Side-chain choices for a minibinder against a DUF3791 protein

The target was a DUF3791 domain-containing protein from Bacteroidales, or possibly one domain of it. Its site was a mostly helical surface that mixed aliphatic and aromatic side chains with histidines and charged groups.

Target sequence: MDKYQTDTYKKIHFAVMAIEASARKAHLSGKEMHDRLKRQDLIHKRLFRYYEQLHTQSLEWVTDDTIETLHNWEQEEKESKVC

Starting minibinder, 94 residues: SNDGKRYRVRFRANGKVRILEFTDKKDAILQKILIIASGSSPSAKKARRLVRKAAKKMTEEQASVMLLLFEEIAEAFPPDDPEAEVELEELPPV

Backbone model:
Amino acid sequence: MDKYQTDTYKKIHFAVMAIEASARKAHLSGKEMHDRLKRQDLIHKRLFRYYEQLHTQSLEWVTDDTIETLHNWEQEEKESKVC
Amino acid sequence: SNDGKRYRVRFRANGKVRILEFTDKKDAILQKILIIASGSSPSAKKARRLVRKAAKKMTEEQASVMLLLFEEIAEAFPPDDPEAEVELEELPPV
């Protein structure tokens, strides 16, 4: 019930680092990157859900994974709507 | 340095409207995060301590993204107390 427990803060902090690094590499503002990730629900479905696996990886690896996943899910959404 | 811009955090506490002003945007963002965290859980003391500790090492951009994540959680799980609602406004230089 307490959404702000210590584990939630650790996940939020990790997500902040991943979003910021991804935004810099993609040449977007942190807000723009956040908004695109939120639209795909990638923050919860990947960054939070797989926190235990992802936070042990380098920030560079997580950044590349995040950007690649975002592009793949955006492409899947686009193809889904056309059909 | 700050170029004279001011940042205002407006919220309600104990039935009163409270206003805090900052010259550092990151400090205003941090204050808004702390108010949101306080209004969302009675046992948020430890969480507030962690936020203060983390914020000292964050850039302004990182703090802005953190605020977005806290707002999304608060929006999905509205606080029991509507006084947790808080507004951050940038003001022109004096």
């Amino acid at each position: 019930m307490d959404k702000y427990q210590t584990d939630t803060y650790k996940k939020i902090h990790f997500a902040v680092m991943a979003i910021e690094a991804s935004a810099r590499k993609a040449h977007l503002s942190g807000k723009e990157m956040h908004d695109r990730l939120k639209r795909q629900d990638l923050i919860h479905k990947r960054l939070f859900r797989y926190y235990e696996q992802l936070h042990t990886q380098s920030l560079e690896w997580v950044t590349d994974d995040t950007i690649e996943t975002l592009h793949n899910w955006e492409q899947e959404e686009k193809e889904s709507k056309v059909c | 340095s700050n170029d004279g811009k001011r940042y205002r955090v407006r919220f309600r506490a104990n039935g009163k409207v409270r206003i805090l002003e900052f010259t550092d945007k990151k400090d205003a963002i941090l204050q808004k995060i702390l108010i949101i965290a306080s209004g969302s859980s009675p046992s948020a003391k430890k969480a507030r301590r962690l936020v203060r500790k983390a914020a000292k090492k964050m850039t302004e951009e990182q703090a802005s993204v953190m605020l977005l994540l806290f707002e999304e959680i608060a929006e999905a799980f509205p606080p029991d107390d509507p006084e947790a609602e808080v507004e951050l406004e940038e003001l022109p230089p004096v």

Every structure and binding outcome here was predicted by computation, and none was measured.

In the starting model, binder helix 3 supplied most of the interface. Its Val65, Met66, Leu69, Phe70 and Ile73 covered a patch that included target Tyr9, Ile12, Val16, Ile19 and Ile43. Binder Glu61 and Gln62 reached target Gly30 and Glu20 respectively, while binder Leu68 and Glu72 met target His34. From helix 2, binder Ala47 touched target Tyr9. Each candidate was made from the running best, initially this design, and compared with it. Mutations always refer to the binder.

1. Glu61→Asn + Leu68→Thr was predicted to be harmful. In binder helix 3, Glu61 had hydrogen-bonded to the backbone of target Gly30, and Leu68 had rested against target His34. Both replacements were shorter and may have fallen short of those partners, but the candidate could not be placed reliably on the target.

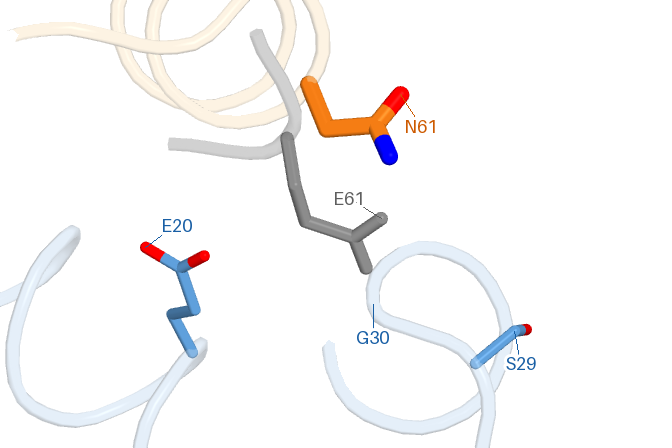
Glu61→Asn near target Glu20, Ser29 and Gly30, with the old side chain gray, the new one orange and target residues blue. Only one of the repeated predictions is pictured each time, with dashes for its possible hydrogen bonds; the text follows the consensus of the predictions, so the two can differ.

2. Met66→Gln + Phe70→Val was disfavored by the calculation. Binder Met66 had covered target Ile12 and Val16, and binder Phe70 had covered target Tyr9 and Ile12. No trustworthy complex emerged. Making one side chain polar while shrinking its neighbor plausibly removed too much nonpolar surface from this face of helix 3.

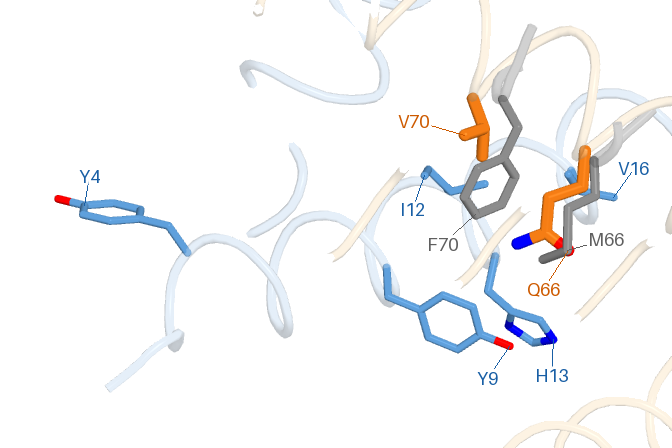
Met66→Gln + Phe70→Val beside target Tyr9, Ile12 and Val16.

3. With Phe70→Val + Ile73→Asn, the modelled interface improved greatly, and this candidate became the running best. Val70 kept target Ile12 but gave up Tyr9. Binder position 73 exchanged packing against target Thr8 and Ile12 for a hydrogen bond to His44. Elsewhere, binder Leu69 gained target Ala15, and binder Ala76 gained target Tyr4 and Thr8. An amide paired with the histidine may have seated the helix better, although neither mutation was tested alone.

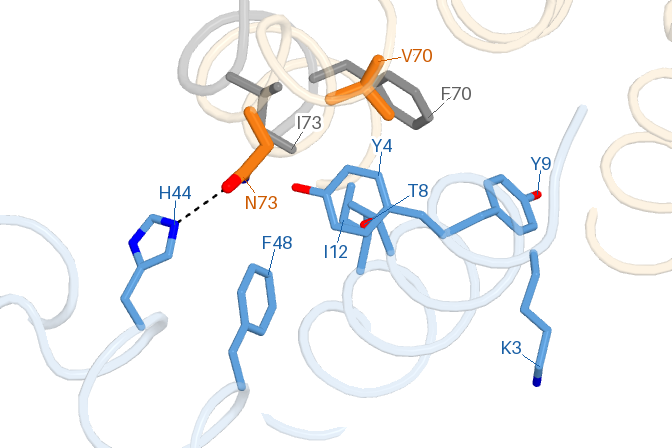
Phe70→Val + Ile73→Asn with target Thr8, Tyr9, Ile12 and His44.

4. The candidate carrying Asn73→Glu + Pro78→Asp was predicted to bind more weakly. Glu73 still hydrogen-bonded to target His44, and binder loop position 78 merely grazed target Lys3 instead of Gln5. However, binder Ala76 lost target Tyr4 and Thr8, and binder Met66 lost target His13. The longer, charged glutamate may have kept its bond at the expense of nearby packing.

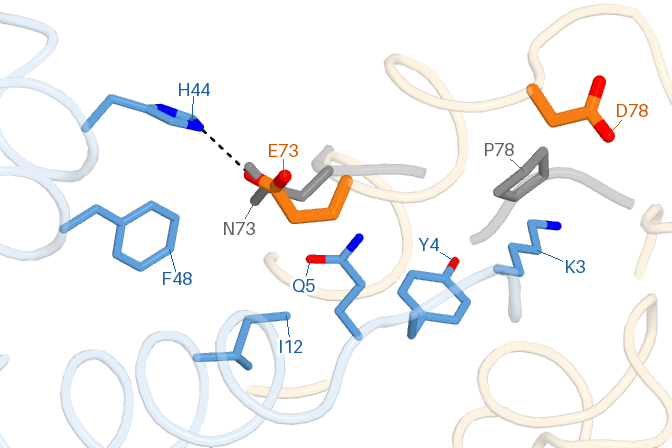
Asn73→Glu + Pro78→Asp with target Lys3, Gln5 and His44.

5. Leu68→His + Asn73→Thr was strongly disfavored by the calculation. Binder Leu68 had lain against target His34, and binder Asn73 had bonded to target His44, but the new arrangement was too uncertain to read. Threonine, though polar, is short and branched near the backbone, so it may have been a poor substitute for the amide.

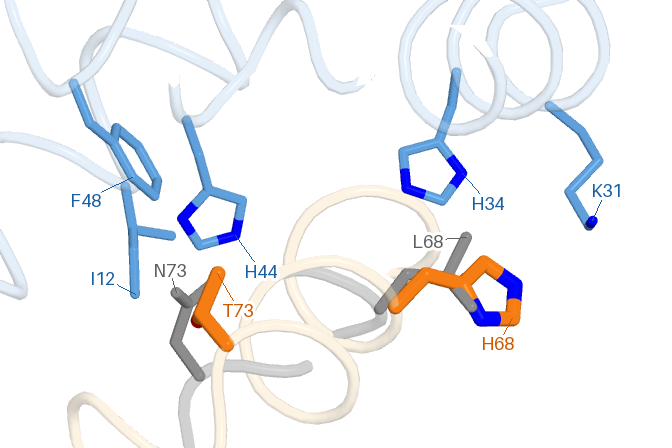
Leu68→His + Asn73→Thr near target His34, His44 and Phe48.

6. Glu61→Ser + Gln62→Glu was predicted to be harmless but offered no advantage, so the running best stayed. Ser61 hydrogen-bonded to target Glu20, replacing the old bond to the backbone of target Gly30. Glu62 kept the packing against target Val16 and Glu20 but lost glutamine's hydrogen bond to the latter, as expected for a carboxylate with no hydrogen to donate. Gains and losses may have cancelled.

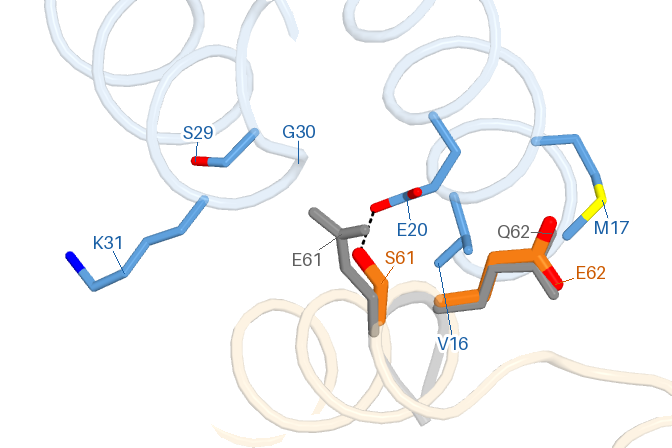
Glu61→Ser + Gln62→Glu beside target Val16, Glu20 and Gly30.

7. After Glu61→Leu + Glu72→Tyr, the modelled interface deteriorated sharply, and the binder docked differently. Leu61 left target Gly30 for Val16, Ile19, Glu20 and His34. Binder Glu72 had made a hydrogen bond to target His34 and a salt bridge to Lys38, whereas Tyr72 lay against target His44, Phe48 and Arg49. The polar contacts had probably helped hold helix 3 in register, a job that less directional packing does poorly.

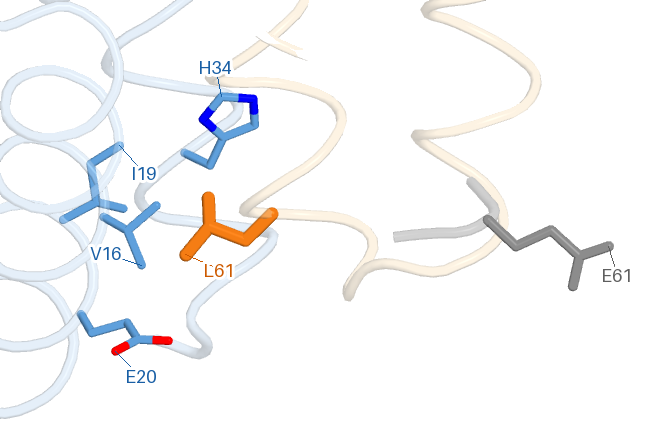
Glu61→Leu with target Val16, Ile19, Glu20 and His34, the old binder laid onto the new pose.

8. Ala47→Met + Leu68→Tyr was predicted to weaken binding. In helix 2, Met47 reached target Tyr9 and Ile12, where alanine had touched target Met1. Tyr68 kept target His34 and added Lys38. The binder shifted and picked up other contacts, but its Val51 and Met66 lost target Tyr9 and its Val65 lost target Gly30. The extra bulk seemed to displace existing packing.

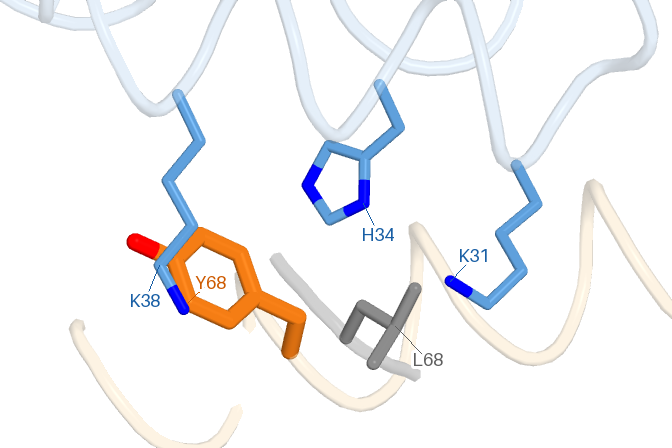
Leu68→Tyr near target Lys31, His34 and Lys38.

9. Gln62→Arg + Glu72→His was predicted to be very harmful. Binder Gln62 had hydrogen-bonded to target Glu20, and binder Glu72 had engaged target His34 and Lys38. Arginine might have seemed a natural partner for a glutamate, yet no dependable binding mode appeared. Losing the negative charge opposite the target lysine was one possible cause.

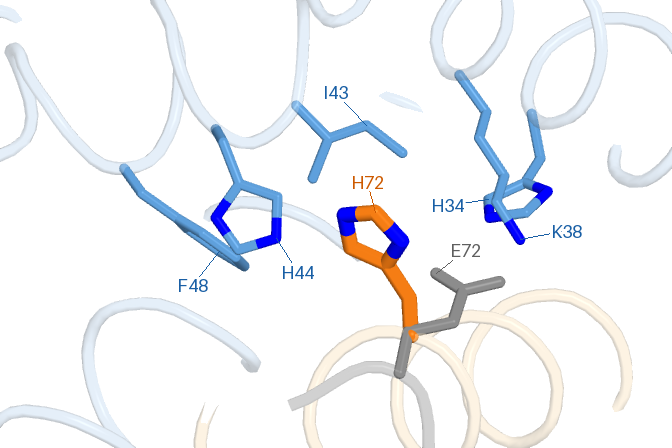
Glu72→His with target His34, Lys38 and His44.

10. Leu69→Val + Asn73→His was predicted to bind much more weakly. Binder Leu69 had sat among target Ile12, Ala15, Val16 and Ile43, one helical turn from the bond between binder Asn73 and target His44. The candidate's placement was unresolved. Valine may have underfilled the hydrophobic patch, while a ring at position 73 may have upset the hydrogen-bond geometry.

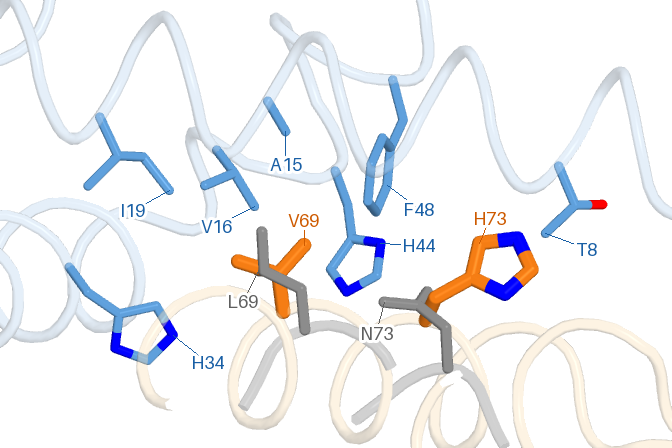
Leu69→Val + Asn73→His near target Ala15, Val16 and His44.

11. Ser43→Ala + Leu68→Asp made the modelled interface deteriorate. Ser43 in binder helix 2 had lacked a consistent partner, whereas Ala43 touched target Asp2, and binder Lys46 gained target Thr6. Asp68 still met target His34, but binder Glu72 lost its hydrogen bond to that histidine, and binder Val65 and Leu69 lost target Gly30 and Ala15 respectively. A second carboxylate one turn from Glu72 may have disturbed this stretch.

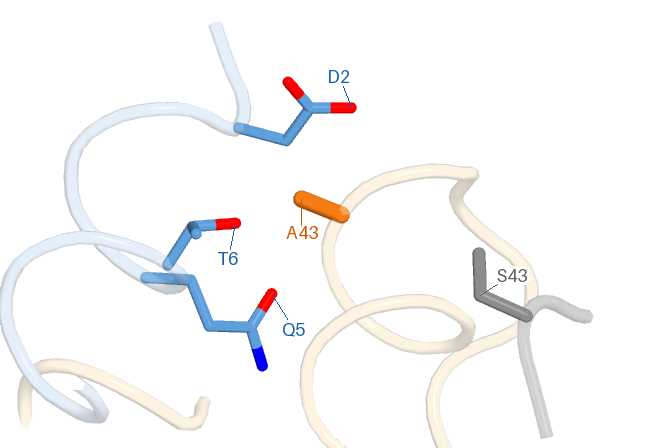
Ser43→Ala with target Asp2, Gln5 and Thr6, the old binder laid onto the new pose.

12. Leu68→Gln + Leu69→Val was heavily disfavored by the calculation. The two leucines had spanned target His34 and the aliphatic patch around target Ile12 and Val16, and without them no convincing complex formed. Both candidates containing Val69 had fared poorly, which suggested a need for leucine's reach, although each carried a second mutation.

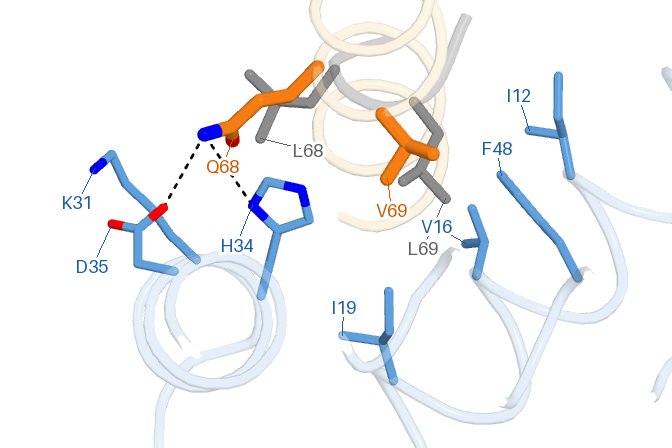
Leu68→Gln + Leu69→Val beside target Ile12, Val16 and His34.

13. With Ala47→Val + Glu61→Ser, the design was predicted to bind more tightly, and both mutations entered the running best. Val47 packed against target Gln5 and Tyr9 instead of Met1, and binder Leu50 gained a backbone hydrogen bond to target Tyr9. Ser61 again traded target Gly30 for a hydrogen bond to Glu20. A modestly larger side chain may have settled helix 2 against the tyrosine, but its contribution could not be separated from the serine's.

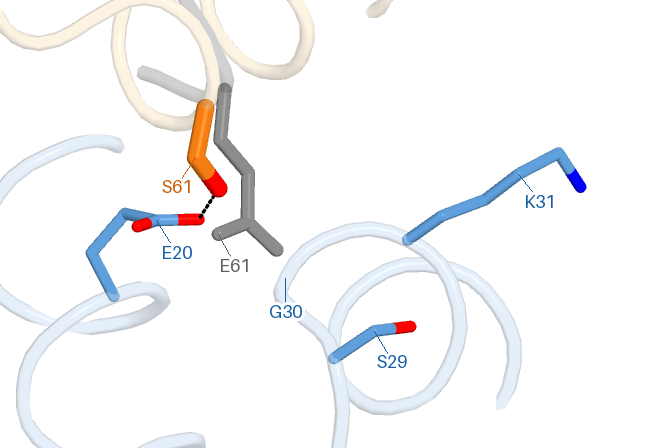
Glu61→Ser with target Glu20, Ser29, Gly30 and Lys31.

14. Leu50→Phe + Leu69→Met was predicted to be harmful. Phe50 spread over target Thr6, Tyr9 and Lys10 but lacked the backbone hydrogen bond to Tyr9. Met69 added target His34 and Phe48 while releasing Val16, and binder Met66 and Asn73 gained target Ile12. The broader contact apparently did not make up for the lost bond or for leucine's compact fit.

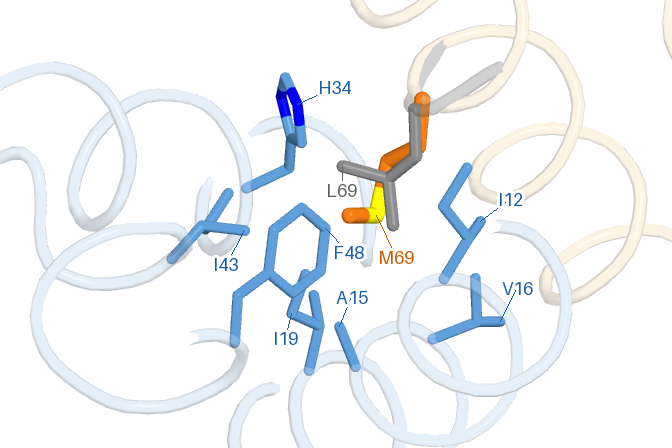
Leu69→Met among target Ile12, Val16, His34, Ile43 and Phe48.

15. Val51→Ile + Pro78→Gln left predicted binding essentially unchanged and was not carried forward. Ile51 lay against target Tyr9 as valine had, and Gln78 lost only proline's faint touch on target Gln5. Binder Ser43, Ala44 and Val47 gained contacts with target Asp2, Gln5 and Thr6 respectively. The contacts did not explain why these additions brought no benefit.

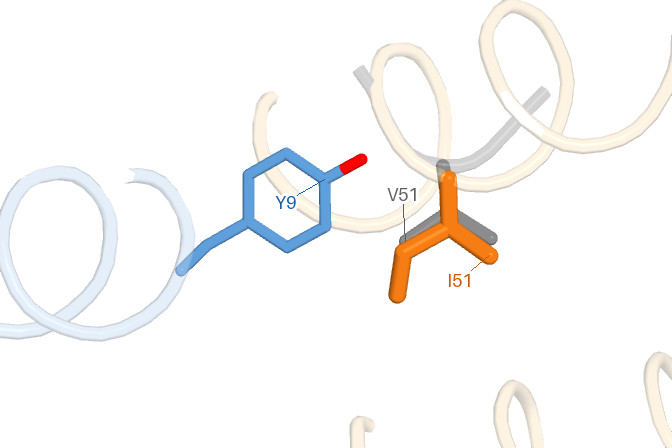
Val51→Ile beside target Tyr9.

16. Under Asn73→Leu + Ala76→Asp, the modelled interface deteriorated severely. Leu73 packed against target Ile12 and Phe48 but could not hydrogen-bond to His44. Asp76 kept target Thr8 while losing Tyr4 and a backbone hydrogen bond to Gln5. Helix 2 contacts also rearranged, with binder Leu50 leaving target Tyr9 for His13. Removing a polar anchor and putting a charge where alanine had packed were both plausible costs.

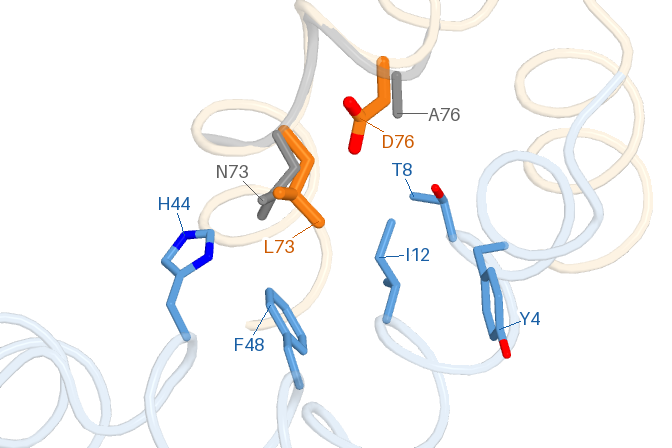
Asn73→Leu + Ala76→Asp with target Tyr4, Thr8, Ile12, His44 and Phe48.

17. Leu50→Phe + Leu69→Asp was predicted to bind far more weakly. Binder Leu50 had held target Tyr9, and binder Leu69 had nestled among target Ile12, Ala15, Val16, Ile19 and Ile43. The new contacts could not be assigned with confidence. Since Phe50 had done less damage alongside Met69, the aspartate was implicated, probably because burying a charge among hydrocarbons costs it water without supplying a partner.

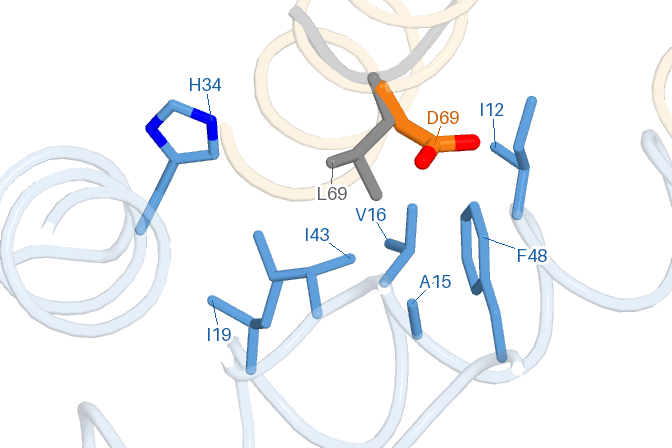
Leu69→Asp among target Ile12, Ala15, Val16, Ile19 and Ile43, the variant laid onto the earlier design's pose.

18. Ser61→Gln + Val70→Phe was favored by the calculation and became the running best. Gln61 packed against target Gly30, giving up serine's bond to target Glu20. The restored Phe70 spanned target Tyr9 and Ile12, where valine had reached only Ile12. Binder Ser41 and Ala44 gained hydrogen bonds to target Gln5, while binder Met66 lost target Tyr9 and binder Phe77 lost target Ile12. The ring may have taken over that packing, which hinted that candidate 3 owed more to Asn73 than to Val70.

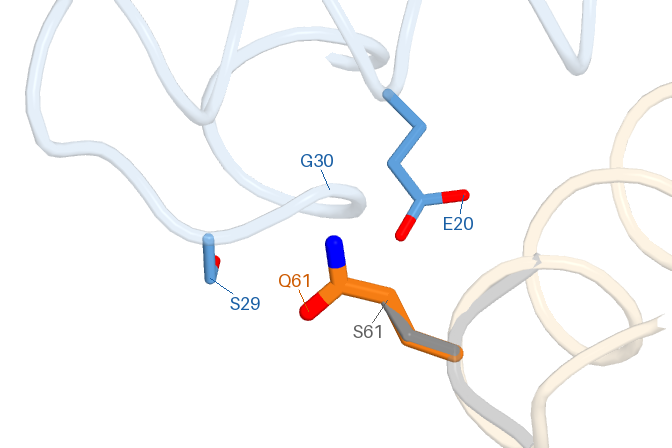
Ser61→Gln near target Glu20, Ser29 and Gly30.

Candidate 18 was the best design overall and was predicted to bind far more tightly than the start, from which it differed by Ala47→Val + Glu61→Gln + Ile73→Asn.

Final sequence: SNDGKRYRVRFRANGKVRILEFTDKKDAILQKILIIASGSSPSAKKVRRLVRKAAKKMTEQQASVMLLLFEENAEAFPPDDPEAEVELEELPPV

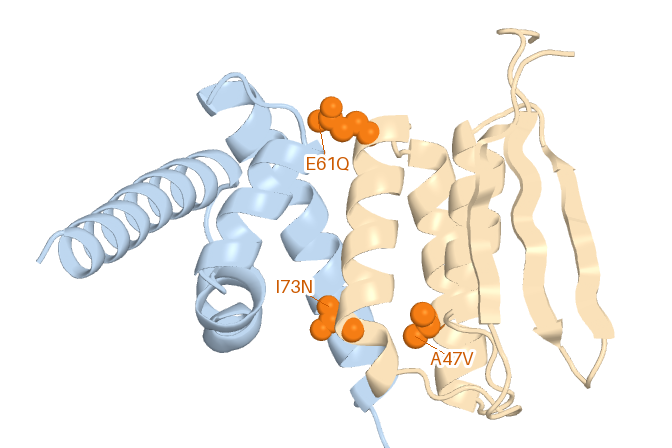
The whole final complex, with the target pale blue, the binder pale orange and side chains that differ from the start as orange spheres.

The predictions favored a helix with a hydrophobic center and polar edges. At the center, binder Leu69 filled the patch around target Ile12, Val16 and Ile19, supported by binder Val65, Met66 and Phe70, with valine also workable at 70. At the edges, the preferred design paired binder Gln62 with target Glu20, binder Leu68 and Glu72 with target His34, and binder Asn73 with target His44. Binder position 61 accepted glutamate, serine or glutamine, and the small binder Ala76 fitted against target Tyr4 and Thr8. On binder helix 2, medium-sized aliphatic side chains at 47, 50 and 51 suited target Tyr9.

Because mutations came in pairs, the cautions about single positions were inferences. The predictions argued against shortening or charging binder position 69, replacing its neighbors Leu68, Glu72 or Asn73, placing an acid at 76, and adding bulky side chains at 47 or 50. They favored a close fit that preserved the polar pairings over simply touching more of the target.